# Shaping a minibinder against a CR-type domain

The target was a CR-type domain-containing protein from a candidate division Zixibacteria bacterium, and the sequence used may represent just one domain of it.

Target sequence: MAMKIEIVERSGNAVVVECGSCRGTGESRHKRFCKACNGTGHVTLMCESEEIPIVSCSSCHGTGESQELVYCRACQGVGVVPAYGKYKIRKVERVD

The binding site combined a surface of β-strands, bearing both nonpolar and charged side chains, with neighboring glycine-rich loops and the target's C-terminal tail. The binder was a three-helix protein of 64 residues.

Starting binder sequence: QSPLMQFFANLKSSEERVRFMYRILKKAKRKNKMMMAEMFLREAKRIGDKEAEEYSLKVLKELQ

Backbone model:
Amino acid sequence: MAMKIEIVERSGNAVVVECGSCRGTGESRHKRFCKACNGTGHVTLMCESEEIPIVSCSSCHGTGESQELVYCRACQGVGVVPAYGKYKIRKVERVD
Amino acid sequence: QSPLMQFFANLKSSEERVRFMYRILKKAKRKNKMMMAEMFLREAKRIGDKEAEEYSLKVLKELQ
Repeated sequence: MAMKIEIVERSGNAVVVECGSCRGTGESRHKRFCKACNGTGHVTLMCESEEIPIVSCSSCHGTGESQELVYCRACQGVGVVPAYGKYKIRKVERVD
Repeated sequence: QSPLMQFFANLKSSEERVRFMYRILKKAKRKNKMMMAEMFLREAKRIGDKEAEEYSLKVLKELQ
């Protein structure tokens, strides 16, 4: 059930990854707008160092959801996390 | 400026920027693809990357 990890680009401590909840579409199956990525289909993970591997979230197995229609709290819906260390999720600020 | 647009702007070449845009946009649904392509277009113009600008315009034209 684990989703494939899709890394778009990595530079320094920043890693652009495909959002696990919407699989890069920007839209959830049950909602028009994916809040995990603010509709862009991708997020930037700010890791502690540049060599930290990106792995599937062990709580949701890469799906970004703990159950249908509920974002996984452990990864905030992204589906992937750095293997270790603290990190921050950066999203495009959406203006509606 | 968003982290994604900062990342885009800091890429080393037009080829990298076009590849980055392709990878970001290929799965996007129409509405989100339009939104993202407009953001990429604005940023490509700001940094003076004519090839990235042209690619962004191509994407927007195809969505009409």

All structures and binding outcomes here were computational estimates, and none was measured. Each round introduced mutations into the best design so far, called the parent sequence, and was judged against it.

## Helices 1 and 2 along the target's strands

Round 1 made L4M in binder helix 1, where leucine lay against target V16 and V92. Predicted affinity was essentially unchanged, so the parent sequence stayed. Methionine kept V92 and exchanged V16 for target H42, which suggested an even trade between similarly sized nonpolar side chains.

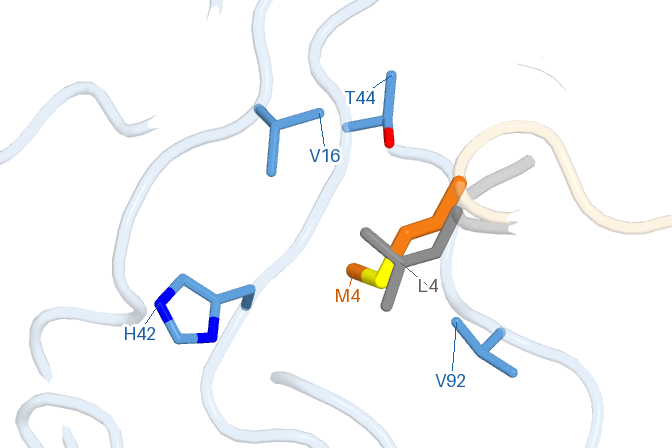
Binder mutation L4M, with the old side chain gray, the new one orange, and target V16, H42, T44 and V92 blue. Dashes in these pictures mark polar contacts in a single prediction; the text follows the consensus of the predictions, so the two can differ.

Round 2 paired I24H with A28L. Binder I24, in helix 2, rested on target V8 and H42, while A28, in the following loop, grazed target G24 and T25. The modelled interface deteriorated sharply, and the variant could not be placed reliably. A polar histidine may have suited the surface at V8 poorly, although neither mutation was tested alone.

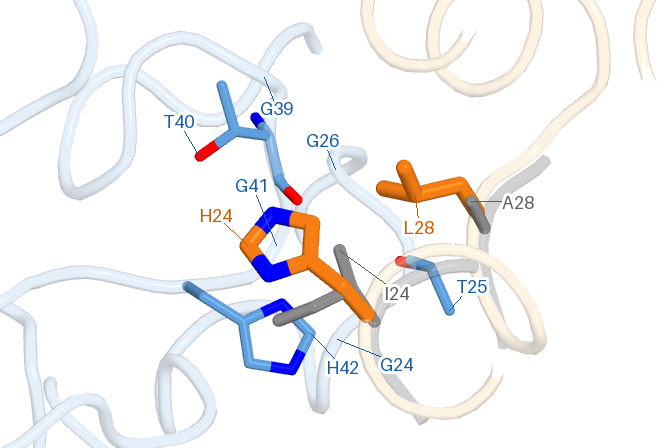
Binder mutations I24H and A28L with target G24, T25, G26 and G39 through H42.

Round 3 combined L4V and R23M. Binder L4 touched target V16 and V92, and binder R23 lay along target V8, hydrogen bonding to the backbone of I7 and V8. The predicted effect was negative, with no dependable binding geometry. Methionine cannot donate arginine's hydrogen bonds and valine has less reach than leucine, so either could have contributed.

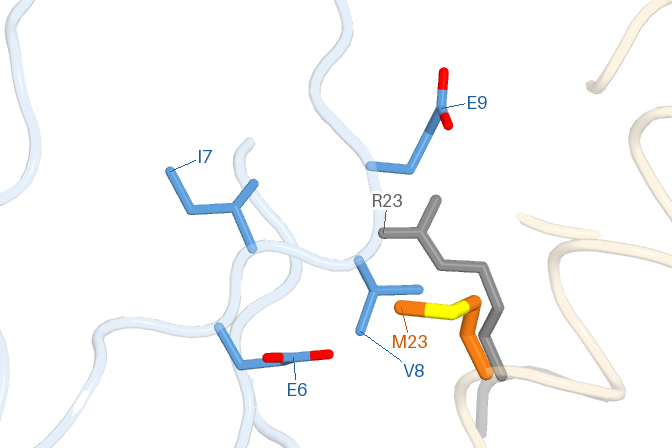
Binder mutation R23M with target E6, I7, V8 and E9.

In round 4, I24Y, K27H and A28L came together. Binder I24 contacted target V8 and H42, K27 formed a salt bridge with target E18 and touched G24, and A28 skimmed target G24 and T25. This variant was inferior by the score, and its contacts were uncertain. Tyrosine may have been too bulky, or the shorter, mostly neutral histidine unable to sustain the salt bridge.

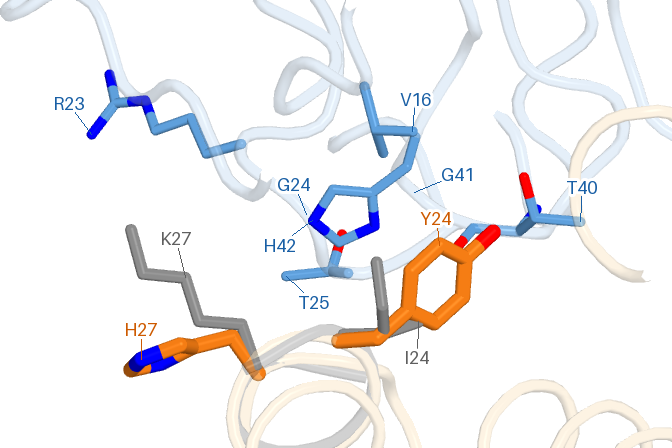
Binder mutations K27H and I24Y, overlaid on the parent's pose, with target V16, G24, T25, T40 and H42.

Round 5 tested F7D in helix 1. The phenylalanine spread across target E9, R10, S11, A14 and V16. Predicted affinity decreased steeply, and no convincing complex emerged. Aspartate probably left A14 and V16 without nonpolar cover while bringing a negative charge near E9.

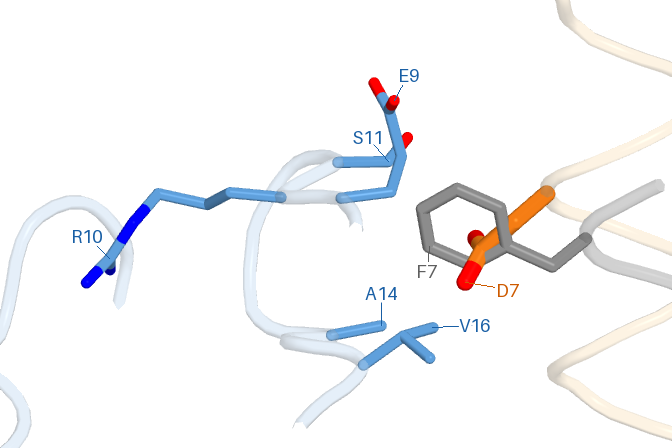
Binder mutation F7D with target E9, R10, S11, A14 and V16.

## The loop after helix 2 and its surroundings

Round 6 introduced A28F and K31W. Binder A28 made only glancing contact with target G24 and T25, and K31, in helix 3, sat near the like charges of target R32 and R94. The pair was computed to be strongly unfavorable and gave no trustworthy arrangement. Any relief of charge repulsion may have been outweighed by the difficulty of fitting two large rings.

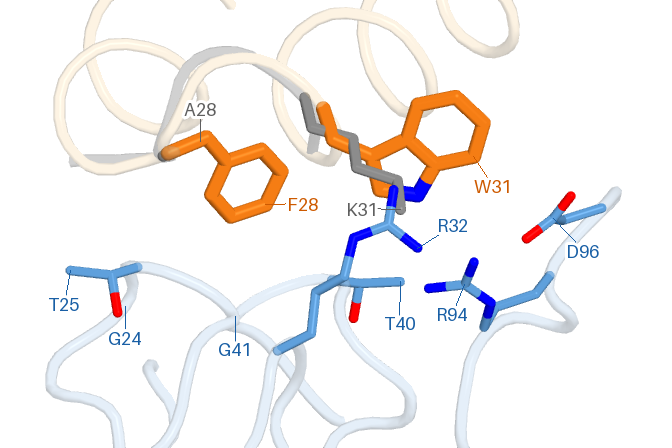
Binder mutations A28F and K31W with target G24, T25, R32, T40, R94 and D96.

Round 7 brought together L4M, M21A and A28L. In the parent sequence, L4 met target V16 and V92, M21 in helix 2 had no consistent target partner, and A28 brushed target G24 and T25. The modelled interface improved greatly, and all three mutations were carried forward.

Binder L28 now lay against target T25 and T40, and its backbone hydrogen bonded to that of G24. Binder M4 again reached target H42 and V92, and P3 gained target T44. Since L4M alone had been neutral and A21 made no steady contact, a better-seated loop was a plausible explanation, but no variant isolated it. A28L had also appeared in two losing variants, both of which replaced binder I24, so its value may have depended on that isoleucine.

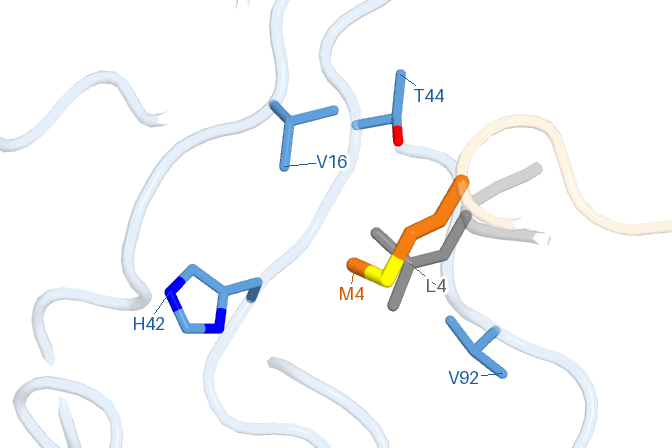
Binder mutation L4M with target V16, H42, T44 and V92.

Round 8 applied K27R and L28Y, changing the lysine that paired with target E18 and the leucine that engaged target G24, T25 and T40. By the score, the result was far inferior, and its binding mode was unresolved. Arginine preserved the charge, so suspicion fell more on tyrosine's bulk. That reading agreed with A28F, though both aromatic mutations came with a second change.

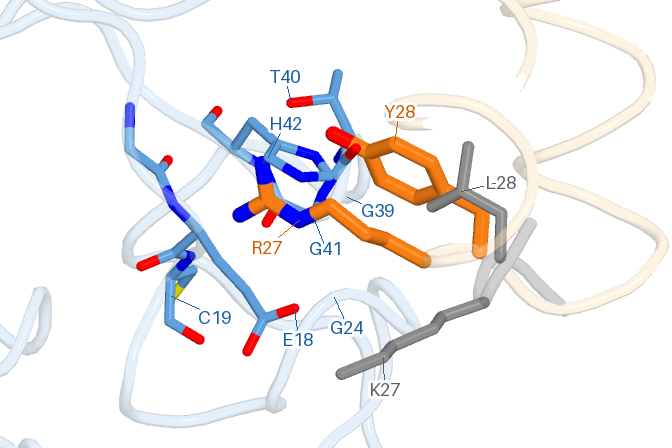
Binder mutations L28Y and K27R, overlaid on the parent's pose, with target E18, G24, T40 and H42.

## Helices 1 and 3, the strands and the target's tail

Round 9 made P3L and M34R. Binder P3, early in helix 1, touched target T44 and R90, whereas M34 in helix 3 had no stable contact. Predicted affinity increased, and this variant became the parent sequence. L3 retained both partners and added target M46, while binder M35 picked up target D96. The wider nonpolar contact may explain the gain. R34 made no steady contact, but an indirect contribution could not be excluded.

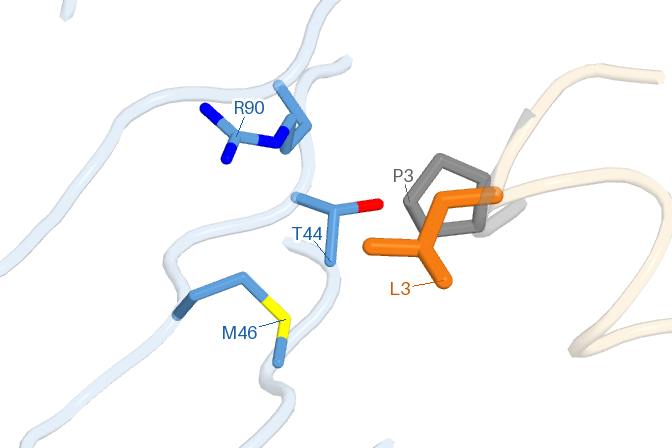
Binder mutation P3L with target T44, M46 and R90.

F7W and M36R followed in round 10. Binder F7 covered the target patch of E9, R10, S11, A14 and V16, and M36 leaned on target T40 and V92. The predicted effect was strongly negative, leaving no reliable contacts to inspect. Tryptophan might have crowded the strands, or arginine might have put a charge in a sheltered spot.

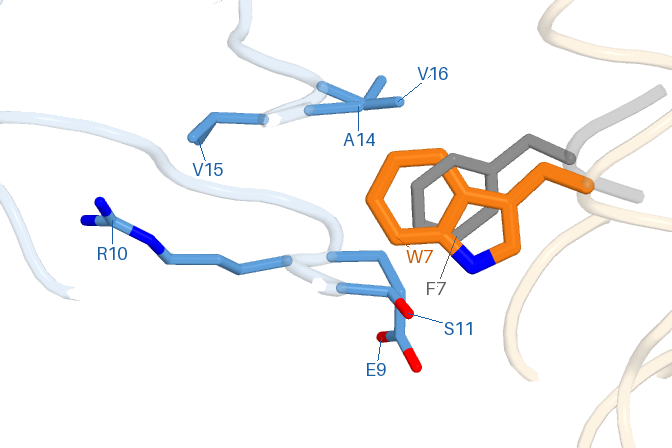
Binder mutation F7W with target E9, R10, S11, A14, V15 and V16.

Round 11 combined L11N, F20R and M36G. Binder L11 lightly touched target E9, F20 in helix 2 covered target V8, E9 and V16, and M36 contacted target T40 and V92. Predicted affinity decreased greatly, and the binder's placement became uncertain. All three mutations removed nonpolar side chains, probably costing packing, and glycine may also have loosened helix 3.

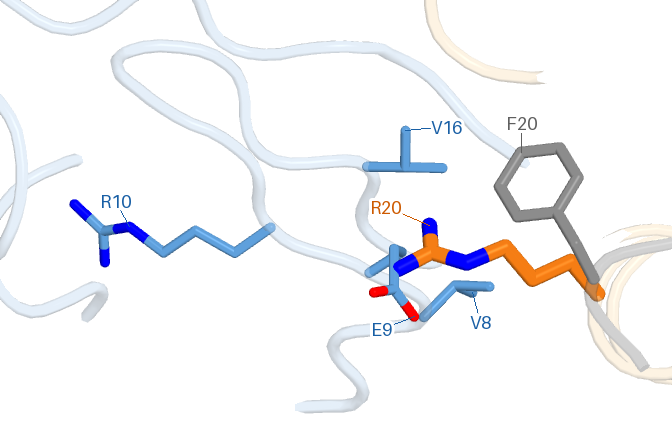
Binder mutation F20R, overlaid on the parent's pose, with target V8, E9, R10 and V16.

Round 12 tested N32W in helix 3. By then the asparagine sat against target G39, hydrogen bonding to its backbone and to target R94. The mutation was computed to be highly unfavorable. Tryptophan touched target G26, E27, F33, V95 and D96, but both hydrogen bonds vanished. Binder M36 and M39 also lost contact with target V92 and V95, respectively. The ring's wider reach apparently could not replace the fit of a small polar residue.

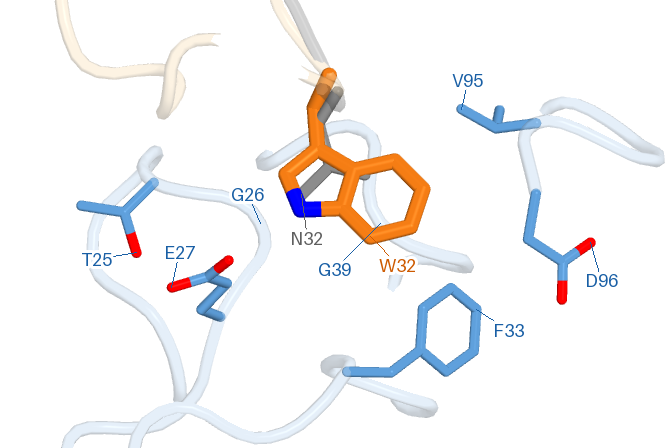
Binder mutation N32W with target G26, E27, F33, G39, V95 and D96.

## Helix 1, the binder's loops and helix 3

Round 13 made F7M, replacing the ring that lay over target E9, R10, S11, A14 and V16. The variant was superior by the score, and M7 entered the parent sequence. Methionine kept E9, A14 and V16 but gave up R10 and S11, and binder M36 lost target V92. The contacts alone did not explain the gain. Perhaps a flexible nonpolar chain fitted this patch more comfortably than a rigid ring.

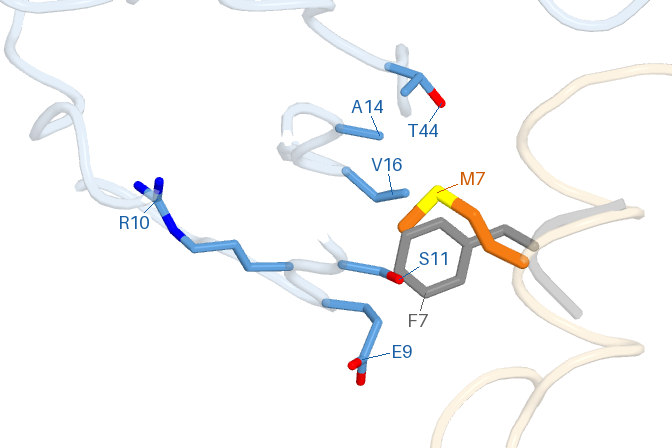
Binder mutation F7M with target E9, R10, S11, A14, V16 and T44.

Round 14 introduced L11R, K29F and R42K. Binder L11 rested on target E9, K29 touched target T25 and E27 and shared a backbone hydrogen bond with T25, and R42 just reached target V95. The modelled interface deteriorated severely, with no well-defined complex. Losing leucine's packing or the positive charge near E27 could have mattered, but the three effects could not be separated.

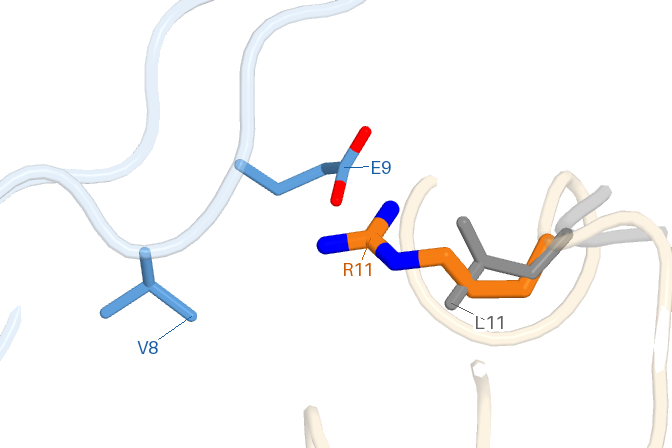
Binder mutation L11R, overlaid on the parent's pose, with target V8 and E9.

In round 15, M4R replaced the methionine nestled against target H42 and V92. A large decrease in predicted affinity followed, and no credible bound arrangement was found. Because leucine and methionine had served about equally, the likely problem was arginine's charge and size at a position suited to nonpolar packing.

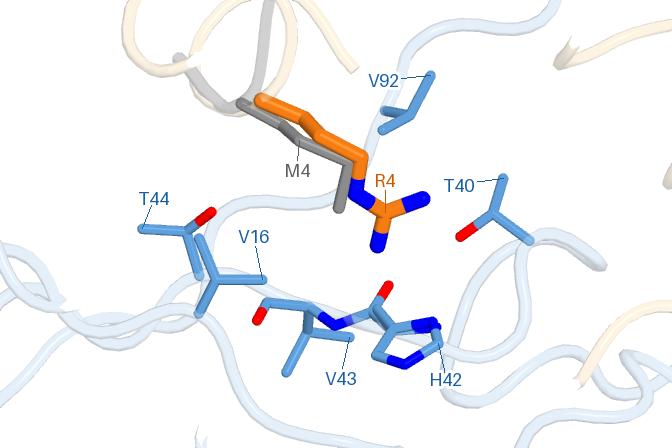
Binder mutation M4R, overlaid on the parent's pose, with target V16, H42, T44 and V92.

Round 16 combined M4L, L28K and M35R. Binder M4 touched target H42 and V92, L28 engaged target G24, T25 and T40, and M35 lay along target R94 and D96. The combination was computed to be very unfavorable, and its contacts could not be established. Leucine had been acceptable earlier at position 4, so the new charges seemed likelier causes, one against the target's loops and the other near R94.

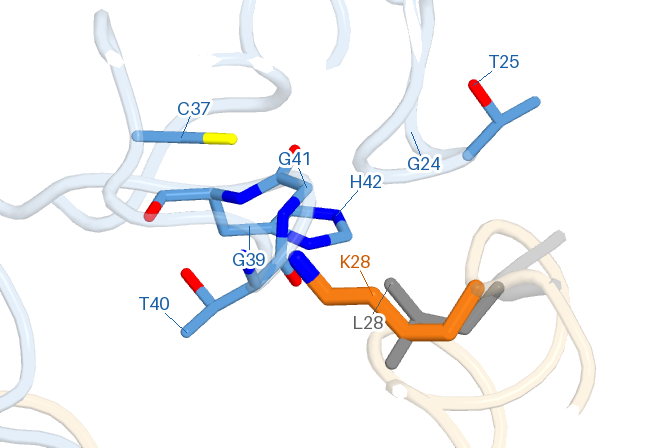
Binder mutation L28K, overlaid on the parent's pose, with target G24, T25, G39, T40 and H42.

## The interface as a whole

The best design came from round 13. It carried P3L, L4M, F7M, M21A, A28L and M34R, had a confidently predicted interface, and was far superior to the start by the score.

Final binder sequence: QSLMMQMFANLKSSEERVRFAYRILKKLKRKNKRMMAEMFLREAKRIGDKEAEEYSLKVLKELQ

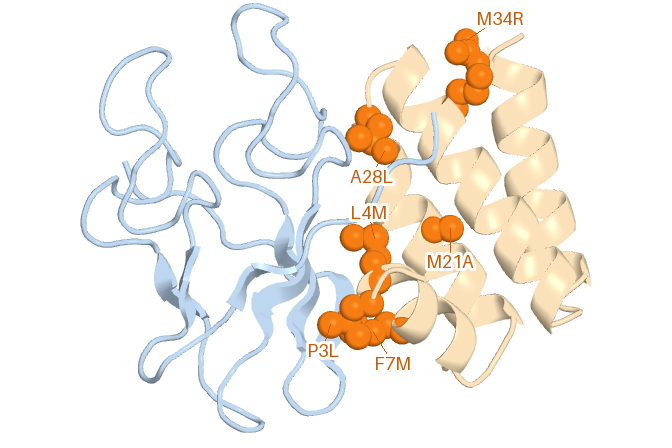
The final complex, with the target pale blue, the binder pale orange and side chains that differ from the start as orange spheres.

The predictions favored nonpolar binder residues over the target's strands and nearby V92: leucine at position 3 toward target M46, methionine or leucine at 4, and methionine ahead of phenylalanine at 7. Binder F20 and I24 covered target V8, V16 and H42 between them. At the target's loops, the preferred design placed leucine at binder position 28, while methionines at 35, 36 and 39 lined target T40 and the tail.

Around that packing, the favored designs kept specific polar contacts. Binder R23 met target E6 and the backbone of I7 and V8, K27 paired with target E18, and N32 bonded to target G39 and R94. The backbone of binder positions 28 and 29 bonded to that of target G24 and T25.

The clearest predicted things to avoid were arginine at binder position 4, aspartate at 7 and tryptophan at 32. Combined mutations argued more tentatively against aromatic or charged residues at 28, and against replacing binder F20, R23, I24 or M36.